# An antibody Fv on the strands and loops of an Smr domain-containing protein

The surface covered by this antibody Fv is mainly a patch of beta strands and connecting loops, where hydrophobic and charged side chains lie side by side. It belongs to an Smr domain-containing protein from an Acidobacteriota bacterium. All structures and binding effects described here are computed, and none has been tested experimentally.

Target sequence: MKAAPAVGDRVRVQDLSTPGTVSSLLDDDHLQVEVGRLRMRVRKDEVRVLGSASVPPAFSKSRVSGKVEVSGDTVDAPAEINVIGSTAEEACEQVDKFLDQAYLAGRARLRIIHGHGKGILRTSLHEMFTSHPHVEKFYSAPPNEGGAGATIVELKV

Starting design: VH: EVQLVESGGGLVQPDGSLRLSCAVSGYSISGDYLHNWIRQTPGKGLEWVASVLSKRLIAYNPSVKGRITISRDGSKNTFYLQMNSLRAEDTAVYYCAKDDRVSPYAGLDVWGQGTLVTVSS VL: DIQLTQSPSSLSASVGDRVTITCRASKSLSYNGKNALNWYQQKPGRAPKLLIYAASKLQSGVPSRFSGSGSGTDFTLTISSLQPEDFATYYCQQVKTELLTFGQGTKVEIK

Backbone model:
Amino acid sequence: MKAAPAVGDRVRVQDLSTPGTVSSLLDDDHLQVEVGRLRMRVRKDEVRVLGSASVPPAFSKSRVSGKVEVSGDTVDAPAEINVIGSTAEEACEQVDKFLDQAYLAGRARLRIIHGHGKGILRTSLHEMFTSHPHVEKFYSAPPNEGGAGATIVELKV
Amino acid sequence: EVQLVESGGGLVQPDGSLRLSCAVSGYSISGDYLHNWIRQTPGKGLEWVASVLSKRLIAYNPSVKGRITISRDGSKNTFYLQMNSLRAEDTAVYYCAKDDRVSPYAGLDVWGQGTLVTVSS
Amino acid sequence: DIQLTQSPSSLSASVGDRVTITCRASKSLSYNGKNALNWYQQKPGRAPKLLIYAASKLQSGVPSRFSGSGSGTDFTLTISSLQPEDFATYYCQQVKTELLTFGQGTKVEIK
Repeated sequence: MKAAPAVGDRVRVQDLSTPGTVSSLLDDDHLQVEVGRLRMRVRKDEVRVLGSASVPPAFSKSRVSGKVEVSGDTVDAPAEINVIGSTAEEACEQVDKFLDQAYLAGRARLRIIHGHGKGILRTSLHEMFTSHPHVEKFYSAPPNEGGAGATIVELKV
Repeated sequence: EVQLVESGGGLVQPDGSLRLSCAVSGYSISGDYLHNWIRQTPGKGLEWVASVLSKRLIAYNPSVKGRITISRDGSKNTFYLQMNSLRAEDTAVYYCAKDDRVSPYAGLDVWGQGTLVTVSS
Repeated sequence: DIQLTQSPSSLSASVGDRVTITCRASKSLSYNGKNALNWYQQKPGRAPKLLIYAASKLQSGVPSRFSGSGSGTDFTLTISSLQPEDFATYYCQQVKTELLTFGQGTKVEIK
């Protein structure tokens, strides 16, 4: 028996890339979900409760397998992203979206893999993290997590 | 460069209709951004009109609910404000704007330059 | 519905002065441990420009002479050394609720 959604739970709504929070139980089959400051009425069978580190079922993958949404930057965003090979502008765009998705998914700690190179990606990303609304702090990864080729970002709760 | 450009303003008679457009460049409106219409009168300051994230995620100011519809068209990278049954109090400069991110803490970080709607007989 | 009241409605100040504008909310703007209050600058004939978000966070590209403070229902925008380009109207805005509301504005005039 799967756990029923409860008020306060973070949820993924079917066909919506941004997760929400259950704000109210409306009836046996319906919930109110907040996404940012907006509210929507959804059926319970349209949502999946977020919260564990376990890989979610292929909910988005079955919808998007073989489609344009097969990357790891979609629903239930992973705890890491790799931007090696991107330009600084591309990397900042991708990581910025990743941070927002991870924040809304309730992740607290992320790993950003940017490589060593000339440090252009690292420098550009760190500048962005300094002013990013969801970032609490960031630092170079421990040696066993990529060292200077990766950055750990801790998100605000 | 991210830009939002309004169009479709003008003079309209009471009880008339008008459709405003906000053309977006520099990002896809199908992404995780909340899009808004804000209006301003010379004496009343800034008033939020409507917001859209998706077809299922729309909110309206109660003062305009039932007369105004916000929508978006991802294929044209444009979102719209359909205004019906216009009244004199709808006279304002209408701005389109986006939230920085879909977040309860986001500010409206990019605005258009506005389009004037005048409702007079 | 959350009403925002700014004080003063207008002020005149000299270049170099410290300027303080307040915003009071009819209900607490605390949300998940943060304050859902933004500040905007608007010059005549232009759209508003975001200065401060989350009560105290400086938007990218905004000069460091601007700062925001406060929590709960009482918030302050401070310009530490007024410059000629700071002649404008300043608005606070709450983003805690679906129904966004703005303060009535504070006009800052340079003497």

Numbering runs sequentially along each chain rather than following an antibody scheme. Binder residues are labeled VH or VL, and unlabeled residues belong to the target. Each variant is built on and compared with the baseline, the best design up to that point.

## The heavy-chain loops

The first variant changes VH Asp32 to Asn and VH Leu57 to Pro. The aspartate hydrogen-bonds to Ser17 and Thr18, while the leucine nestles among Leu16, Val35, Leu38, Arg39 and Met40. The result is a large predicted loss, with no reliable placement of the binder. Proline could both shrink the hydrophobic contact and distort CDR-H2, though the lost charge at VH 32 may also matter.

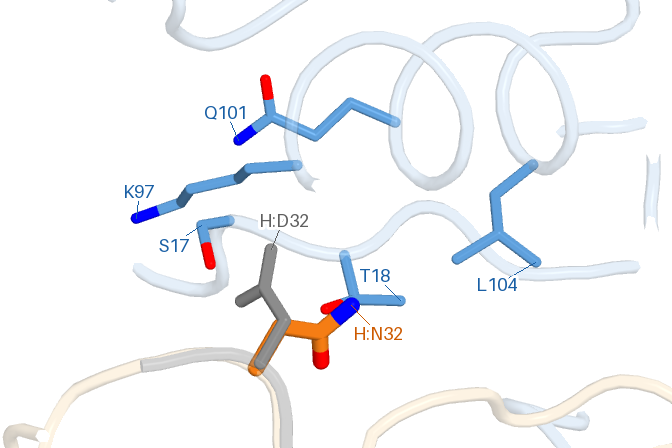
VH Asp32 to Asn near Ser17 and Thr18, overlaid on the baseline pose, with the old side chain gray, the new one orange and target residues blue. Dashes in these pictures mark polar contacts in a single prediction; the description keeps to bonds found in a majority of the models.

Next come VH Ser51 to Arg and VH Val102 to Pro. The serine hydrogen-bonds to Arg37, and the valine rests against Thr18 and Val35. This pair is strongly disfavored by the calculation, and the binding pose is again uncertain. A bulky positive residue beside Arg37 could crowd and repel it, while proline may reshape CDR-H3.

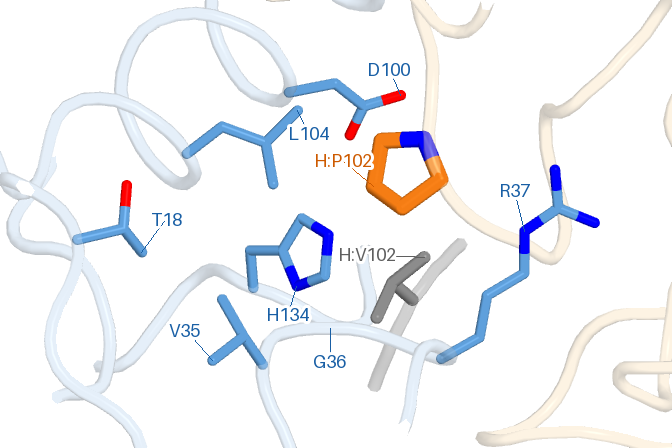
VH Val102 to Pro, with target residues including Thr18, Val35, Gly36 and Arg37.

Another variant takes VH Asn36 to Ser and VH Leu57 to Asp, altering a hydrogen-bond partner of Arg37 and the leucine in the hydrophobic patch. It underperforms badly in silico and yields no trustworthy pose. Burying a carboxylate among nonpolar side chains is usually costly, and serine may be too short to reach Arg37. Either could be responsible.

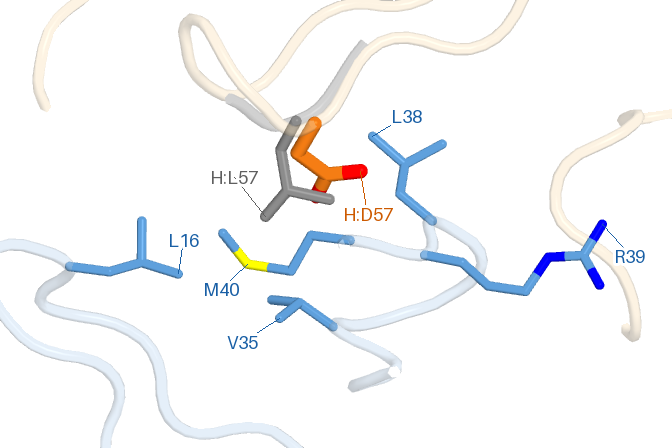
VH Leu57 to Asp on the baseline pose, among Leu16, Val35, Leu38, Arg39 and Met40.

VH Leu34 to Ile is then paired with VH Lys55 to Pro. The leucine lies against Arg37 and Leu38, whereas the lysine has no lasting contact. The calculation favors this variant, and both mutations enter the baseline. Isoleucine keeps the same partners and proline finds none, but the pose shifts, bringing VL Lys57 against Asp96 and VL Glu98 against Arg39. A better fit at VH 34 or a stiffer CDR-H2 could explain the gain.

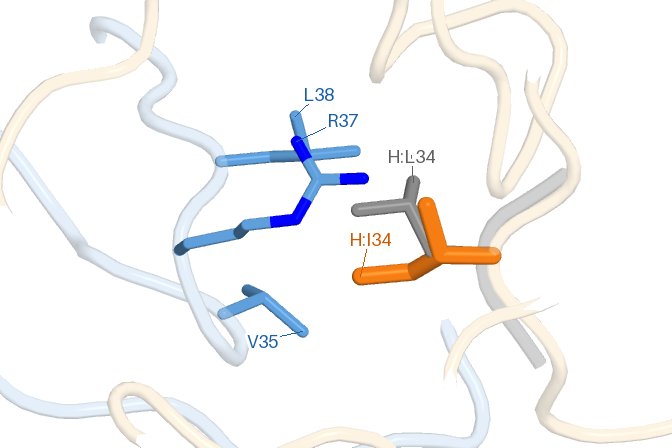
VH Leu34 to Ile beside Val35, Arg37 and Leu38, with the earlier binder overlaid on the new pose.

## Around the Met40 strand

Here the mutations are VH Arg56 to Phe and VH Pro104 to Asn. The arginine leans on Met40 and forms a salt bridge with Glu46, while the proline grazes Gly36 and Arg37. A predicted loss follows, and the complex cannot be modeled with confidence. Phenylalanine might suit methionine but cannot replace the salt bridge, and removing proline may loosen CDR-H3.

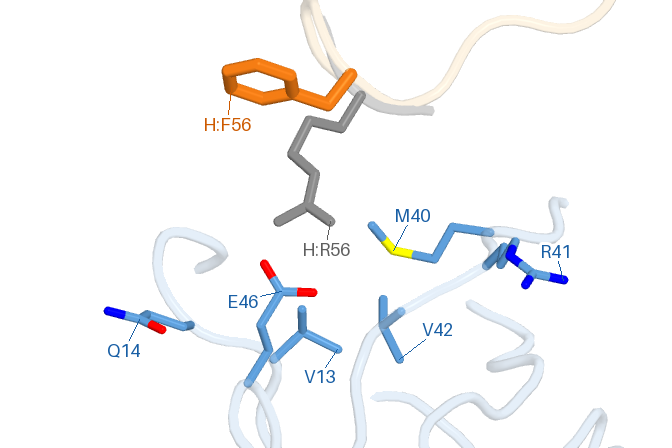
VH Arg56 to Phe on the baseline pose, near Met40, Arg41 and Glu46.

VH Leu57 to Val comes with VL Lys57 to Ser. The leucine now touches Val35, Leu38, Arg39 and Met40, and the lysine forms salt bridges with Asp96 and Asp100. The prediction is essentially unchanged, so the baseline stays. Valine retains Leu38 and Met40, VH Ser51 gains contact with Leu38, and VL Ser57 has no steady partner. A smaller aliphatic residue seems tolerable at VH 57, and the lysine's salt bridges look dispensable, unless the two effects offset each other.

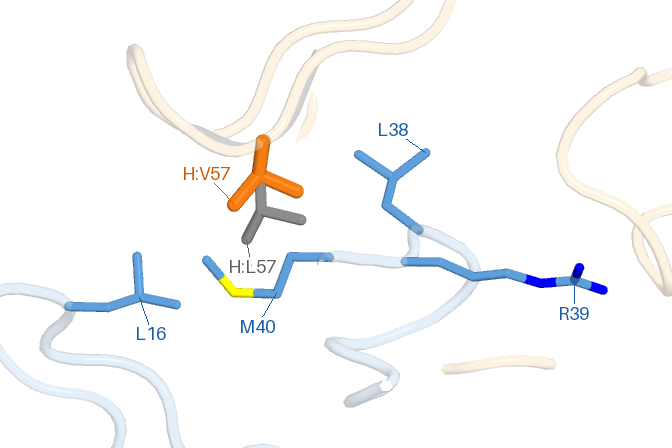
VH Leu57 to Val beside Leu16, Leu38, Arg39 and Met40.

## Arg37 and the light chain

One variant combines VH Asp99 to Asn with VL Tyr53 to Phe. The aspartate forms a salt bridge with Arg37, and the framework tyrosine has no consistent contact. The combination underperforms in silico. In the shifted pose, asparagine only brushes Arg37, phenylalanine reaches Val157, and VL Lys57 leaves Asp96. Losing the charge opposite Arg37 is a plausible cause, since asparagine keeps much the same shape.

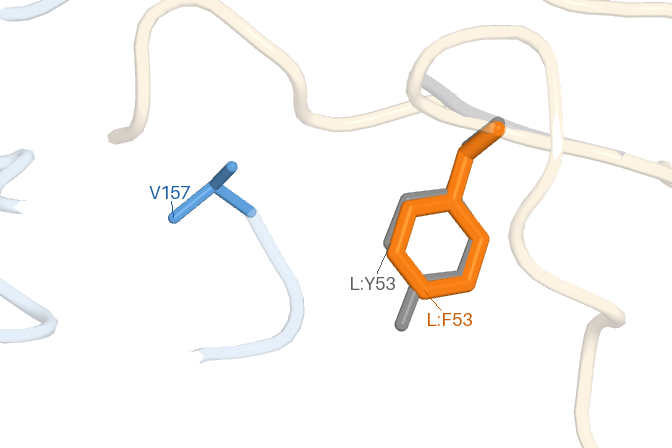
VL Tyr53 to Phe next to Val157.

The same salt-bridging residue changes in VH Asp99 to Ser, accompanied by VL Ser56 to Arg at a position without steady contact. This too is a predicted loss. Neither new residue holds on to the target, the pose moves, and VH Ile34 loses Arg37. Both replacements of VH Asp99 thus lose alongside different partner mutations, which points to its negative charge without isolating it.

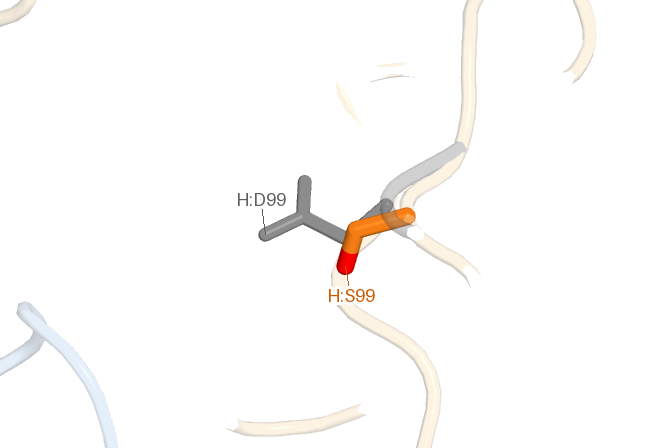
VH Asp99 to Ser, with no target residue near enough to draw.

Within the light chain, VL Leu58 to Glu is tested with VL Leu100 to Ile. The former leucine has no stable contact, and the latter sits against Arg37. The calculation finds little difference, and neither mutation is kept. Glutamate gains no partner, and isoleucine preserves the Arg37 contact. As the pose shifts, VL Val95 meets Arg37 and VL Glu98 loses its hydrogen bond to the Arg39 backbone, changes that may roughly cancel.

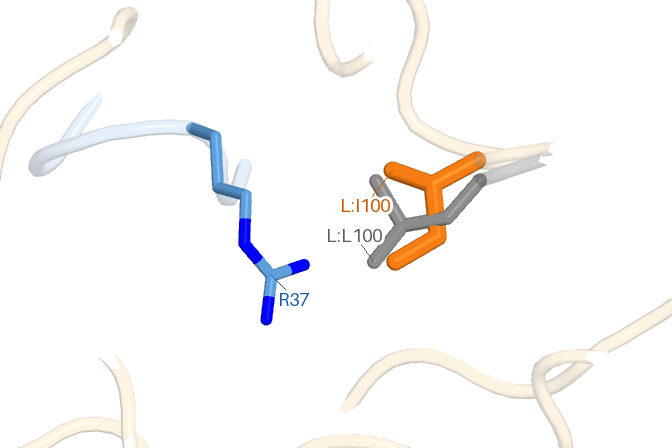
VL Leu100 to Ile beside Arg37.

VH Pro104 to Thr and VL Glu98 to Tyr follow. The proline skims Gly36 and Arg37, while the glutamate lies along Arg39 and hydrogen-bonds to its backbone. The variant is disfavored by the calculation. Threonine makes similarly faint contacts in a shifted pose, but tyrosine gives up Arg39 and only grazes Arg37. An acid probably suits this arginine-rich stretch better, although both losing variants at VH 104 also remove the proline's rigidity.

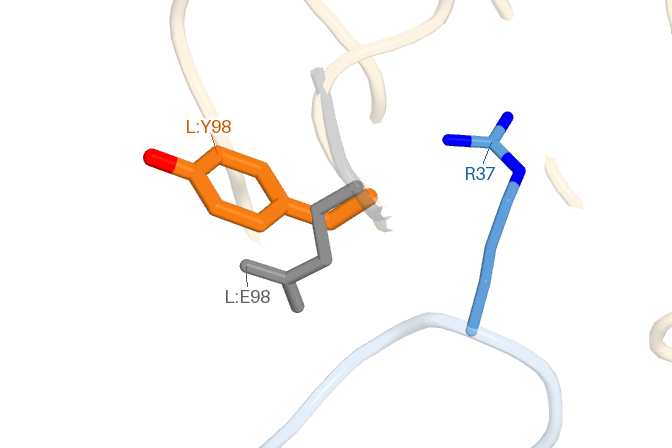
VL Glu98 to Tyr near Arg37.

## The Ser17 loop and the periphery

VH Asp32 to Glu is combined with VL Lys57 to Ser. The aspartate hydrogen-bonds to Ser17 and Thr18, and the lysine pairs with Asp96 and Asp100. This variant outperforms the baseline in silico, and both mutations are carried forward. Glutamate lies against Leu16 and Ser17 and hydrogen-bonds to the backbone of Ser17 and Thr18, as well as the Thr18 side chain. Serine scarcely reaches Asp96, while VH Arg56 gains a hydrogen bond to the Arg41 backbone. The acid's longer reach is an attractive explanation, since VL Ser57 brought no gain in its earlier pairing, but glutamate is never tested alone.

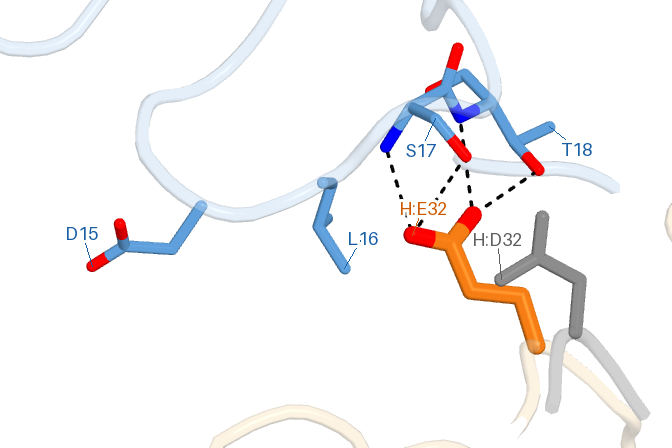
VH Asp32 to Glu along Asp15, Leu16, Ser17 and Thr18.

In CDR-H3, a variant changes VH Asp100 to Glu and VH Tyr105 to Trp. The aspartate forms a salt bridge with Lys97, and the tyrosine touches Asp100, Leu104 and His134, all outside the main patch. The outcome is a computed tie, leaving the baseline in place. Both larger residues keep the same partners, while contacts from other binder residues to Asp96, Lys97 and Gln101 disappear. Extra bulk here appears to offer little.

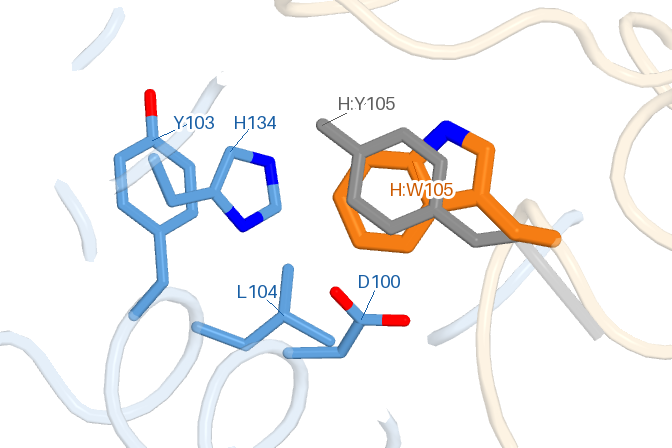
VH Tyr105 to Trp among the target's Asp100, Tyr103, Leu104 and His134.

VH Tyr105 to Ser replaces that same ring beside Leu104 and His134, and VL Val95 to Ser alters a residue in faint contact with Arg37. Together they give a predicted gain and join the baseline. VH Ser105 has no steady contact, and VL Ser95 still only brushes Arg37. The pose shifts so that VH Pro104 settles against Arg37 and VL Glu98 gains a backbone hydrogen bond with it. VH Asp100 loses its Lys97 salt bridge, but VH Arg101 also escapes that lysine's like charge. Releasing the periphery may let the binder seat better on Arg37, though neither serine can be credited separately.

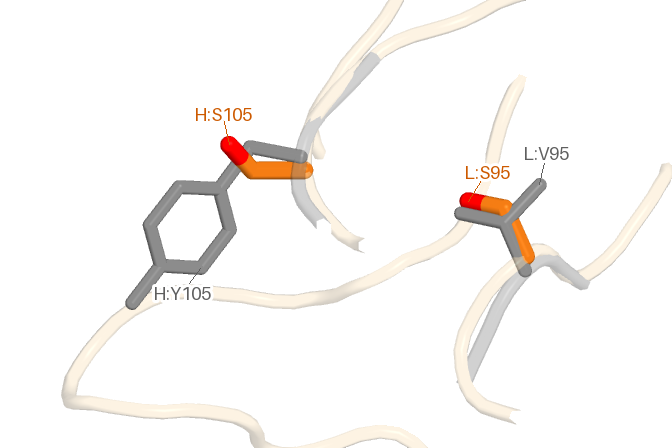
VH Tyr105 to Ser and VL Val95 to Ser, with no target residue close enough to show.

## Thr18, Val35 and Arg37

VH Val102 to Thr is paired with VL Leu100 to Phe. The valine contacts Thr18 and Val35, and the leucine contacts Arg37. The predicted loss is large, so the baseline stands. Both new residues keep those partners, but VH Arg56 loses its Arg41 backbone bond and VL Glu98 loses close contact with Arg39. These changes hardly explain so large a drop. A hydroxyl beside Val35 or an oversized ring beside Arg37 may contribute.

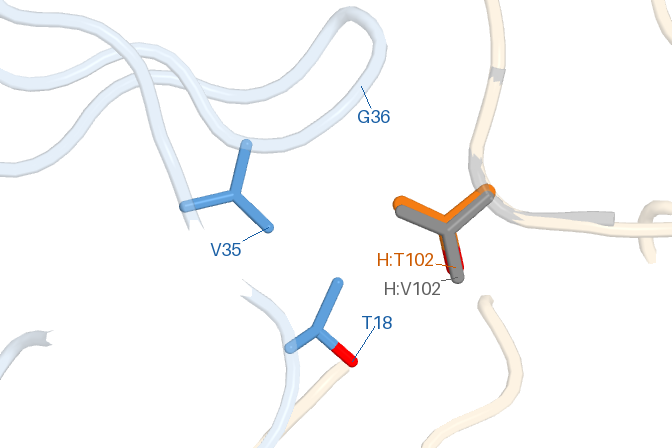
VH Val102 to Thr next to Thr18, Val35 and Gly36.

## The assembled interface

The best design carries VH Glu32, Ile34, Pro55 and Ser105 together with VL Ser57 and Ser95. It far outperforms the starting design in silico, and its interface is modeled with moderate confidence.

Final design: VH: EVQLVESGGGLVQPDGSLRLSCAVSGYSISGEYIHNWIRQTPGKGLEWVASVLSPRLIAYNPSVKGRITISRDGSKNTFYLQMNSLRAEDTAVYYCAKDDRVSPSAGLDVWGQGTLVTVSS VL: DIQLTQSPSSLSASVGDRVTITCRASKSLSYNGKNALNWYQQKPGRAPKLLIYAASSLQSGVPSRFSGSGSGTDFTLTISSLQPEDFATYYCQQSKTELLTFGQGTKVEIK

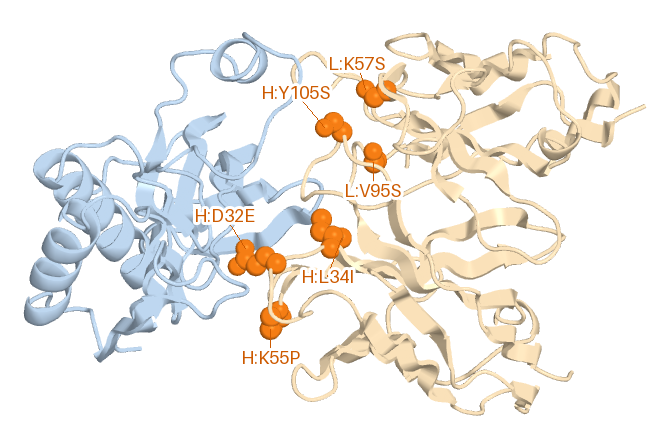
The final complex, with the target pale blue, the binder pale orange and side chains that differ from the start as orange spheres.

Because mutations come in pairs, individual preferences remain inferences. The predictions favor a binder centered on Arg37, with an acid at VH 99, small hydrogen-bonding residues at VH 36 and VH 51, proline at VH 104, and aliphatic side chains at VH 34 and VL 100. The hydrophobic surface around Val35, Leu38 and Met40 suits leucine or valine at VH 57 and valine at VH 102. Around it, the models favor glutamate at VH 32 for Ser17 and Thr18, glutamate at VL 98 for Arg39, and arginine at VH 56 for Glu46. Contacts near Asp96, Lys97 and His134 appear expendable.

The calculations argue against neutralizing the partners of Arg37, Arg39 and Glu46, crowding Arg37 with arginine or phenylalanine, and putting proline or polar side chains at VH 57 or VH 102.